User: What surface does the binder cover on this target, the Thermotogota UPF0102 protein GX462_07405?

Target: MSDSGSRSRGRPSQSVPSGEDFSQGSRSGARYEEVCAEYLRKQGYSILERNFSTRLGEIDIIAMDGEDIVFFEVKGGKEDPPPFTRVTPAKLRRILLTVQHYLHHHPEQRYCHVRVDVLSITLPDLKIRHFKDVTAH

Starting binder: MVEKFSQFKFFSSGQIELLLMFFKYIDNLEQLKETLKEYLRDYPEDYREKFLKTAVKMYKKYEKLQQ

Modelled complex:
């Protein structure tokens, strides 16, 4: 048994700070994701992983919704974003390949229906809008 | 639609569904190959070859069904 797991060395999964901005923006981003994660739990989702990262991109939240495995992009700001038009084709390519990488390493989820959703959280009231299935599948 | 691609056994049903979503954002075969080569850069060579070969066959079928 070759153990490809040794290649995971150095991945961001260790939650080690990257030395990036520690400003209030960084704390606000973590707060937004936690609020969104709590929202999803209350809606009955089972959270599988948060802040999954690869060389190509990041997935903010990965969760199960029944037979669907759902990959969430979390967006925060003062304005309510349009549904799927805020995600460019280039961004979607990266997200979908990041999802493909996740499925490669998680055989138990390979039979699930795949869905990509956006959660928009609007300041200051922390109102969440949930845009389901933004890839138009 | 995923059912029309079930012959591609290298991928699971979820992976097929995902690739079909991905193909919507690919303009042509050359772009597909370049994008996948970059994605597969850190994968073992035999896996990269199988992945790319299979994905190219899927993409060609996908394009035909869009006609």

Advisor: It covers a helix running from about Pro89 to His104 of the target, the stretch from Arg110 to Val114, the chain's end near Thr135, and a loop bearing Arg55 and Leu56. All structures and binding effects here are computed, not measured. Each mutation is in the binder, and each mutant is compared with the template, the best design so far.

User: What about Q15M, I26L, D42L and Y47K together?

Advisor: Gln15 packs against target Gln100, Leu103 and Arg110, and Ile26 against Arg93. Asp42 pairs with target Arg55, and Tyr47 hydrogen-bonds to His104. The set is predicted to be strongly deleterious. No reliable pose emerges, so blame cannot be assigned.

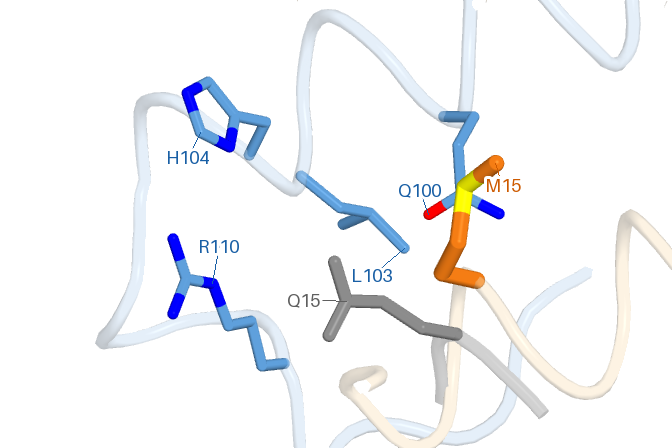
Q15M overlaid on the template's pose near Gln100, Leu103 and Arg110, with the old side chain gray, the new orange and target residues blue. Each close-up shows one of several predicted models, with close polar atoms joined by dashes; the discussion ignores those that don't recur across predictions.

User: And F22L?

Advisor: Phe22 lies against target Arg93, Leu96 and Leu97. The mutation is strongly favored by the calculation and enters the template. Leucine keeps only the Arg93 contact; perhaps the ring fits awkwardly, though the contacts alone don't explain the gain.

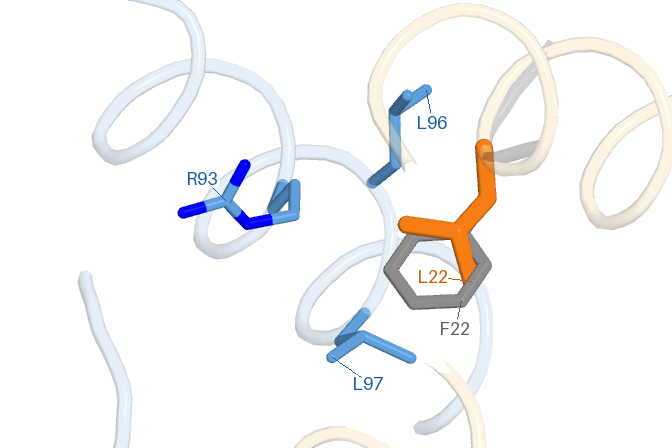
F22L beside target Arg93, Leu96 and Leu97.

User: How do E17I, L22S, Y39K and F51V fare?

Advisor: Glu17 hydrogen-bonds to the target's Val114 backbone, Leu22 meets Arg93, Tyr39 spans Leu56, Leu97, Gln100 and His101, and Phe51 touches Gln100. This mutant is far inferior by the score. Its placement is uncertain, possibly because so many contacts change at once.

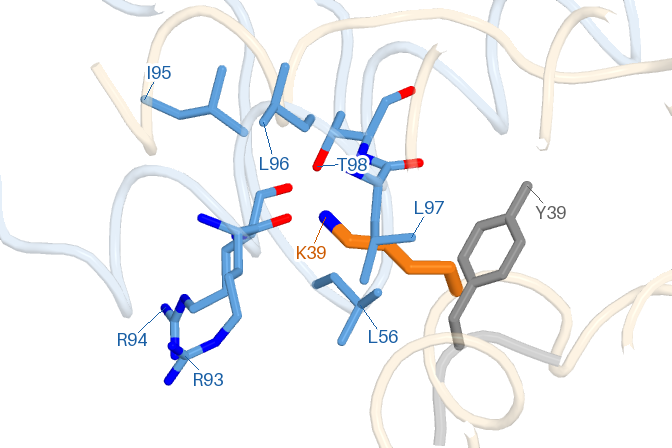
Y39K overlaid on the template's pose near target Leu56 and Leu97.

User: What about G14R, L19A, M21S and R41E?

Advisor: Gly14 makes a backbone hydrogen bond with target Arg110, Leu19 grazes Gln100, Met21 packs against Leu96 and Val114, and Arg41 against Arg55. The calculation disfavors them. Glu41 gains a salt bridge to target Arg55, but Ser21 loses Val114, Arg14 trades the backbone bond for packing, and binder Ser12 lets go. Those losses probably outweigh the gain.

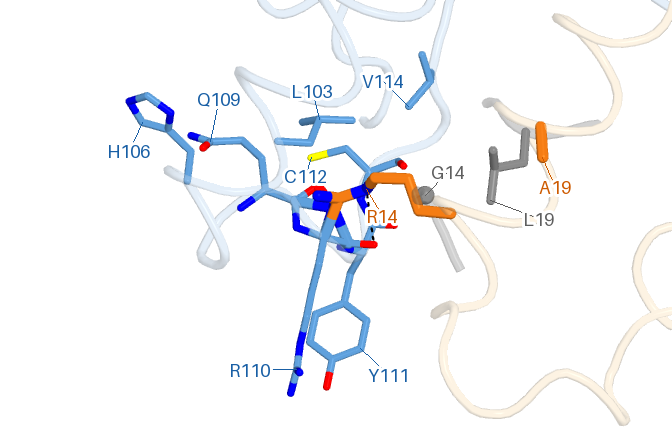
G14R and L19A with target Leu103, Arg110 and Val114.

User: S13K alone?

Advisor: Ser13 brushes target Arg110 and Tyr111. The mutation is predicted to be deleterious. Lysine only skims target Arg110 and His113, while binder Ser12 loses its packing on Tyr111, a possible cause.

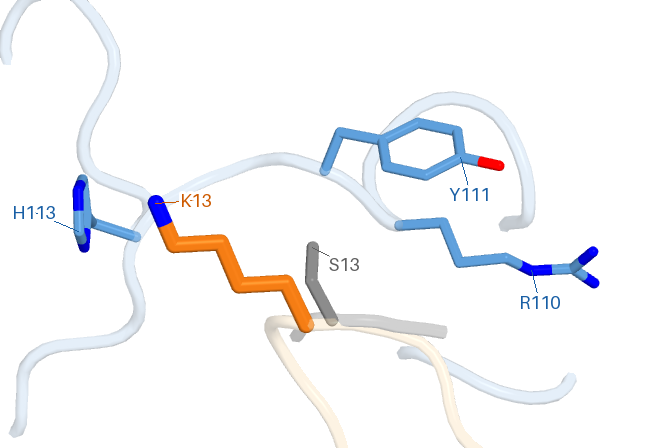
S13K near target Arg110, Tyr111 and His113.

User: And L18F?

Advisor: Leu18 sits among target Val99, Gln100, Leu103 and Val114. Phenylalanine is heavily disfavored by the calculation. No dependable pose results, suggesting that this largely hydrophobic pocket cannot fit the ring.

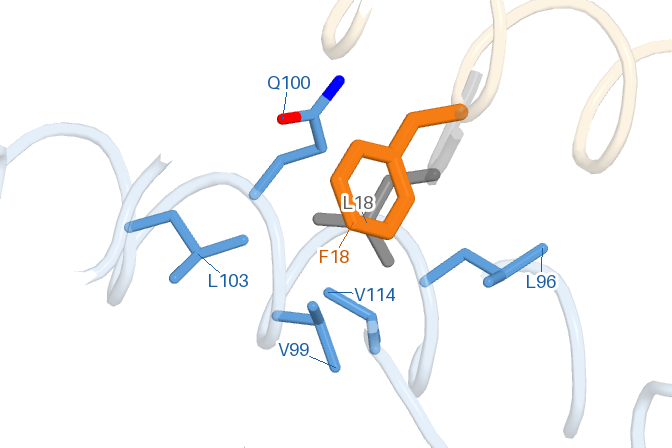
L18F among target Val99, Gln100, Leu103 and Val114.

User: What does R41K do?

Advisor: Arg41 rests against target Arg55 despite their like charges. The swap is predicted to be neutral, so the template stands. Lysine preserves both the packing and the charge, which likely explains the tie.

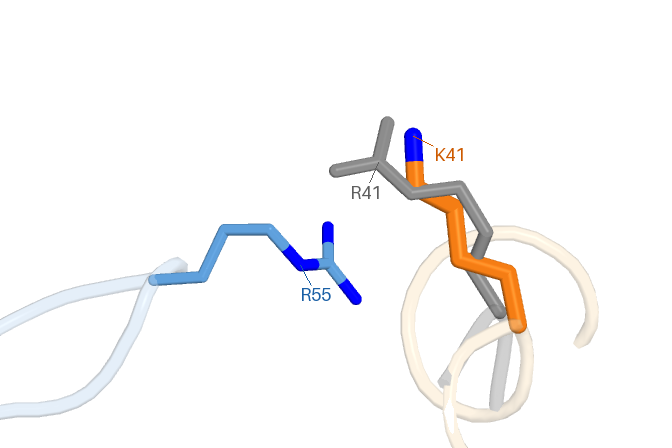
R41K beside target Arg55.

User: How about G14L, L22M, E38D and F51M?

Advisor: Gly14 bonds to the target's Arg110 backbone, Leu22 touches Arg93, Glu38 pairs with Arg55, and Phe51 meets Gln100. The result is inferior by the score. Asp38 keeps the salt bridge, Met22 and Leu14 add packing, and Met51 loosens. As in the G14R mutant, the backbone bond and binder Ser12's contacts vanish, hinting that a side chain at 14 displaces this end.

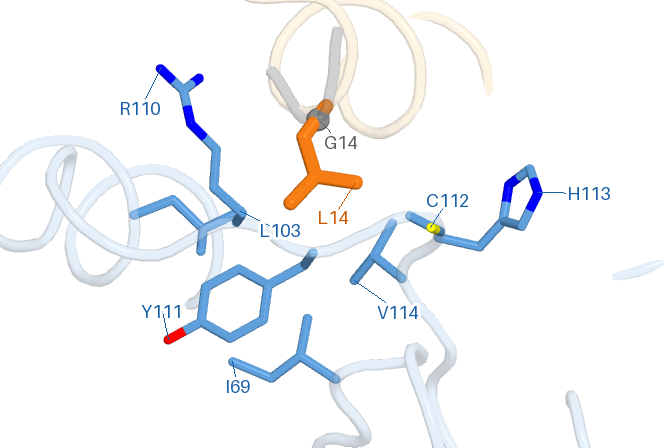
G14L near target Leu103, Arg110, Tyr111 and Val114.

User: And L22Q, Y25V, L36F and R41I?

Advisor: Tyr25 covers target Pro89, Leu92, Arg93 and Leu96, while Leu22 contacts Arg93, Leu36 grazes Leu97, and Arg41 meets Arg55. The combination is predicted to be severely deleterious. The model cannot place it with confidence; losing the broad ring is one plausible cause.

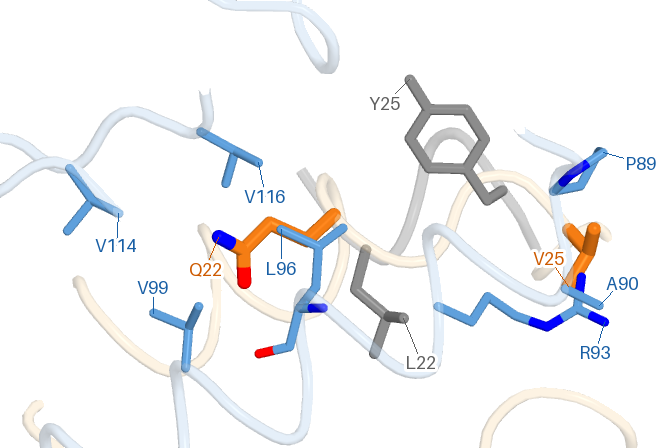
Y25V and L22Q overlaid on the template's pose near target Pro89, Arg93 and Leu96.

User: What about Y25F?

Advisor: Besides that packing, Tyr25 hydrogen-bonds to the target's Thr135 backbone. The two designs are about level by the score, and tyrosine stays. Phenylalanine loses that bond but retains the packing, so the ring seems to matter more than the hydroxyl.

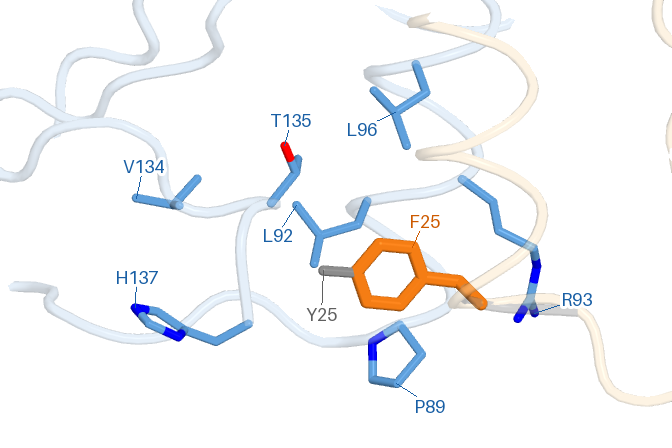
Y25F against target Pro89, Leu92, Arg93, Leu96 and Thr135.

User: How do E17D, Q31E, Y39F and R41Q compare?

Advisor: Glu17 holds target His113 and Val114, Gln31 brushes Arg93, Tyr39 hydrogen-bonds to Arg55 and His101, and Arg41 touches Arg55. The calculation strongly disfavors this mutant. Glu31 gains a salt bridge to target Arg93, but the shorter Asp17 hardly reaches Val114, Phe39 loses both hydrogen bonds, and binder Glu38 loses its salt bridge. Any of these losses could contribute.

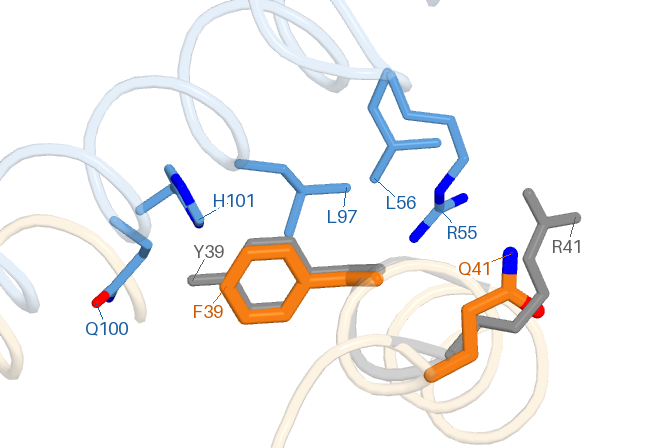
Y39F and R41Q near target Arg55, Leu56 and His101.

User: And S12A, S13K, E38D and Y39G?

Advisor: Ser12 hydrogen-bonds to the target's Arg110 backbone, Ser13 skims Arg110 and Tyr111, Glu38 pairs with Arg55, and Tyr39 packs from Leu56 to His101. Together they are predicted to be beneficial, and become the template. Ala12 keeps its packing, Asp38 keeps the salt bridge, and Lys13 and Glu17 now hydrogen-bond to target His113. Gly39 makes little contact, but binder Thr35 reaches Leu97 and Tyr43 bonds to Gln100, perhaps through resettling. No single mutation earns the credit, and S13K alone is disfavored.

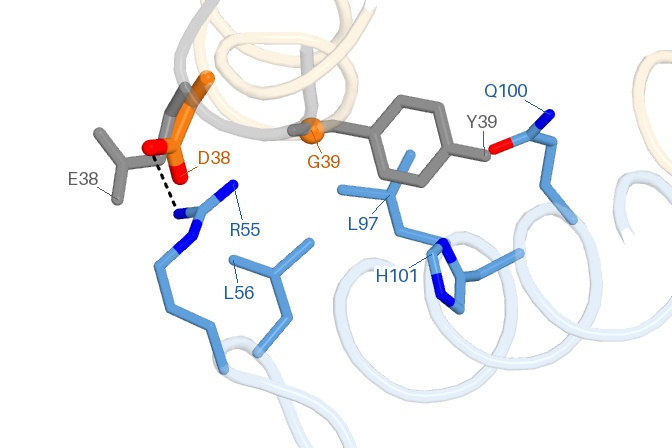
Y39G and E38D near target Arg55, Leu56 and Leu97.

User: What does A12G do?

Advisor: Ala12 packs against target Arg110 and Tyr111. This mutant is inferior by the score. Glycine scarcely contacts either, and binder Lys24 and Tyr43 lose hydrogen bonds, so the methyl group may help steady the pose.

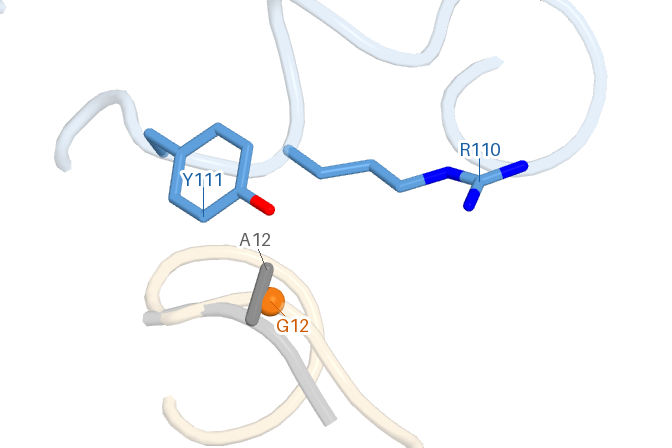
A12G beside target Arg110 and Tyr111.

User: What about A12P, E17V, L22I and I26T?

Advisor: Ala12 meets target Arg110 and Tyr111, Glu17 bonds to His113 and Val114, Leu22 now touches Arg93 and Leu96, and Ile26 grazes Arg93. A large deleterious effect is predicted. Ile22 adds target Leu97, but Pro12 disengages, Val17 cannot make glutamate's hydrogen bonds, and Gly14 loses its backbone bond, probably loosening this end.

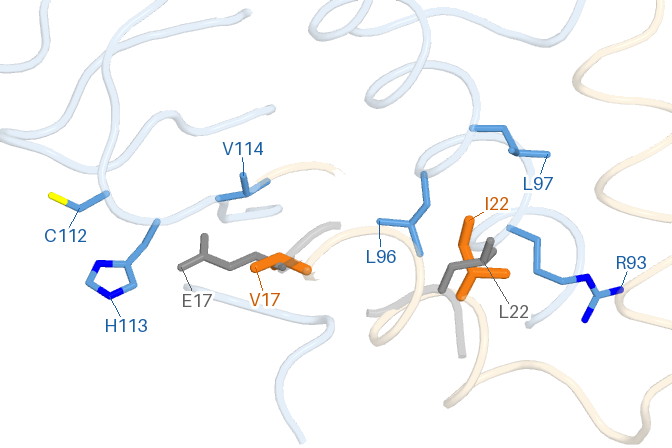
L22I and E17V near target Leu96, Leu97, His113 and Val114.

User: And A12Y, K13L, L36M and D42K?

Advisor: Ala12 rests on target Arg110 and Tyr111, Lys13 bonds to His113, Leu36 skims Leu97, and Asp42 pairs with Arg55. The mutant is far inferior by the score. Tyr12 and Leu13 bond to target Arg110, but Lys13's link to His113 goes, and Lys42 replaces a salt bridge with a like charge, plausibly a costly exchange.

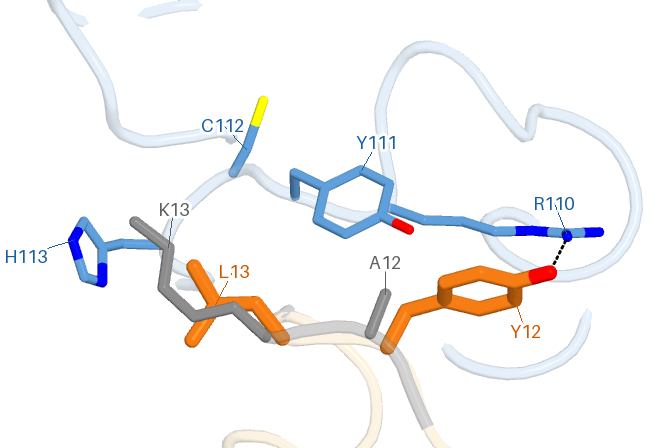
K13L and A12Y near target Arg110, Tyr111 and His113.

User: How does L40I fare?

Advisor: Leu40 only brushes target Gln100. The mutation is predicted to be neutral and is not kept. Isoleucine is just as peripheral, which may explain the tie, although binder Tyr47 loses its hydrogen bond to His104.

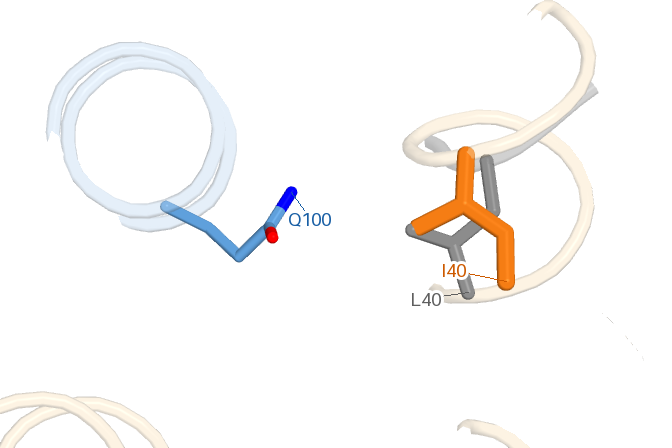
L40I near target Gln100.

User: Which design is best, and what does this target want?

Advisor: The best carries S12A, S13K, F22L, E38D and Y39G, and is far superior to the start by the score, with a confidently modelled interface.

Best binder: MVEKFSQFKFFAKGQIELLLMLFKYIDNLEQLKETLKDGLRDYPEDYREKFLKTAVKMYKKYEKLQQ

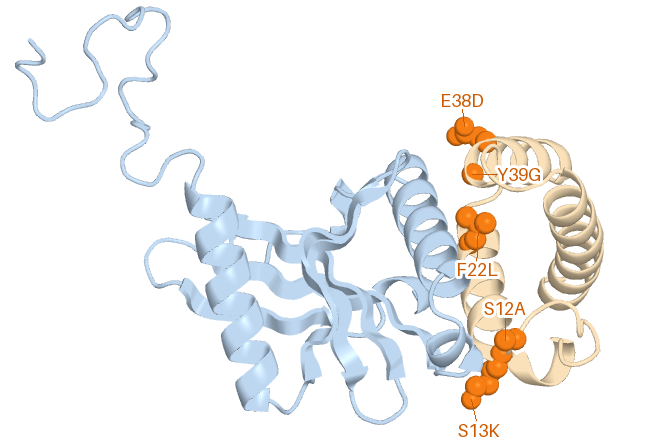
The final complex, with the target pale blue, the binder pale orange and side chains that differ from the start as orange spheres.

The predictions favor a binder helix laying hydrophobic side chains around target Leu96: leucine rather than phenylalanine at 18 and 22, Met21, and an aromatic ring at 25, with or without its hydroxyl. Near target Arg110 to Val114, they favor alanine over glycine at 12, glycine at 14 and a long hydrogen-bonding glutamate at 17. Lys13 is favored only alongside its companion mutations.

Acidic residues at binder positions 38 and 42 complement target Arg55, while Tyr43 and Tyr47 engage His101 and His104. Positions 40 and 41 tolerate conservative swaps. The predictions argue against a ring at 18 and, less surely because those mutations come in groups, against bulk at 14, a shorter residue at 17 or 25, and losing the acid at 42.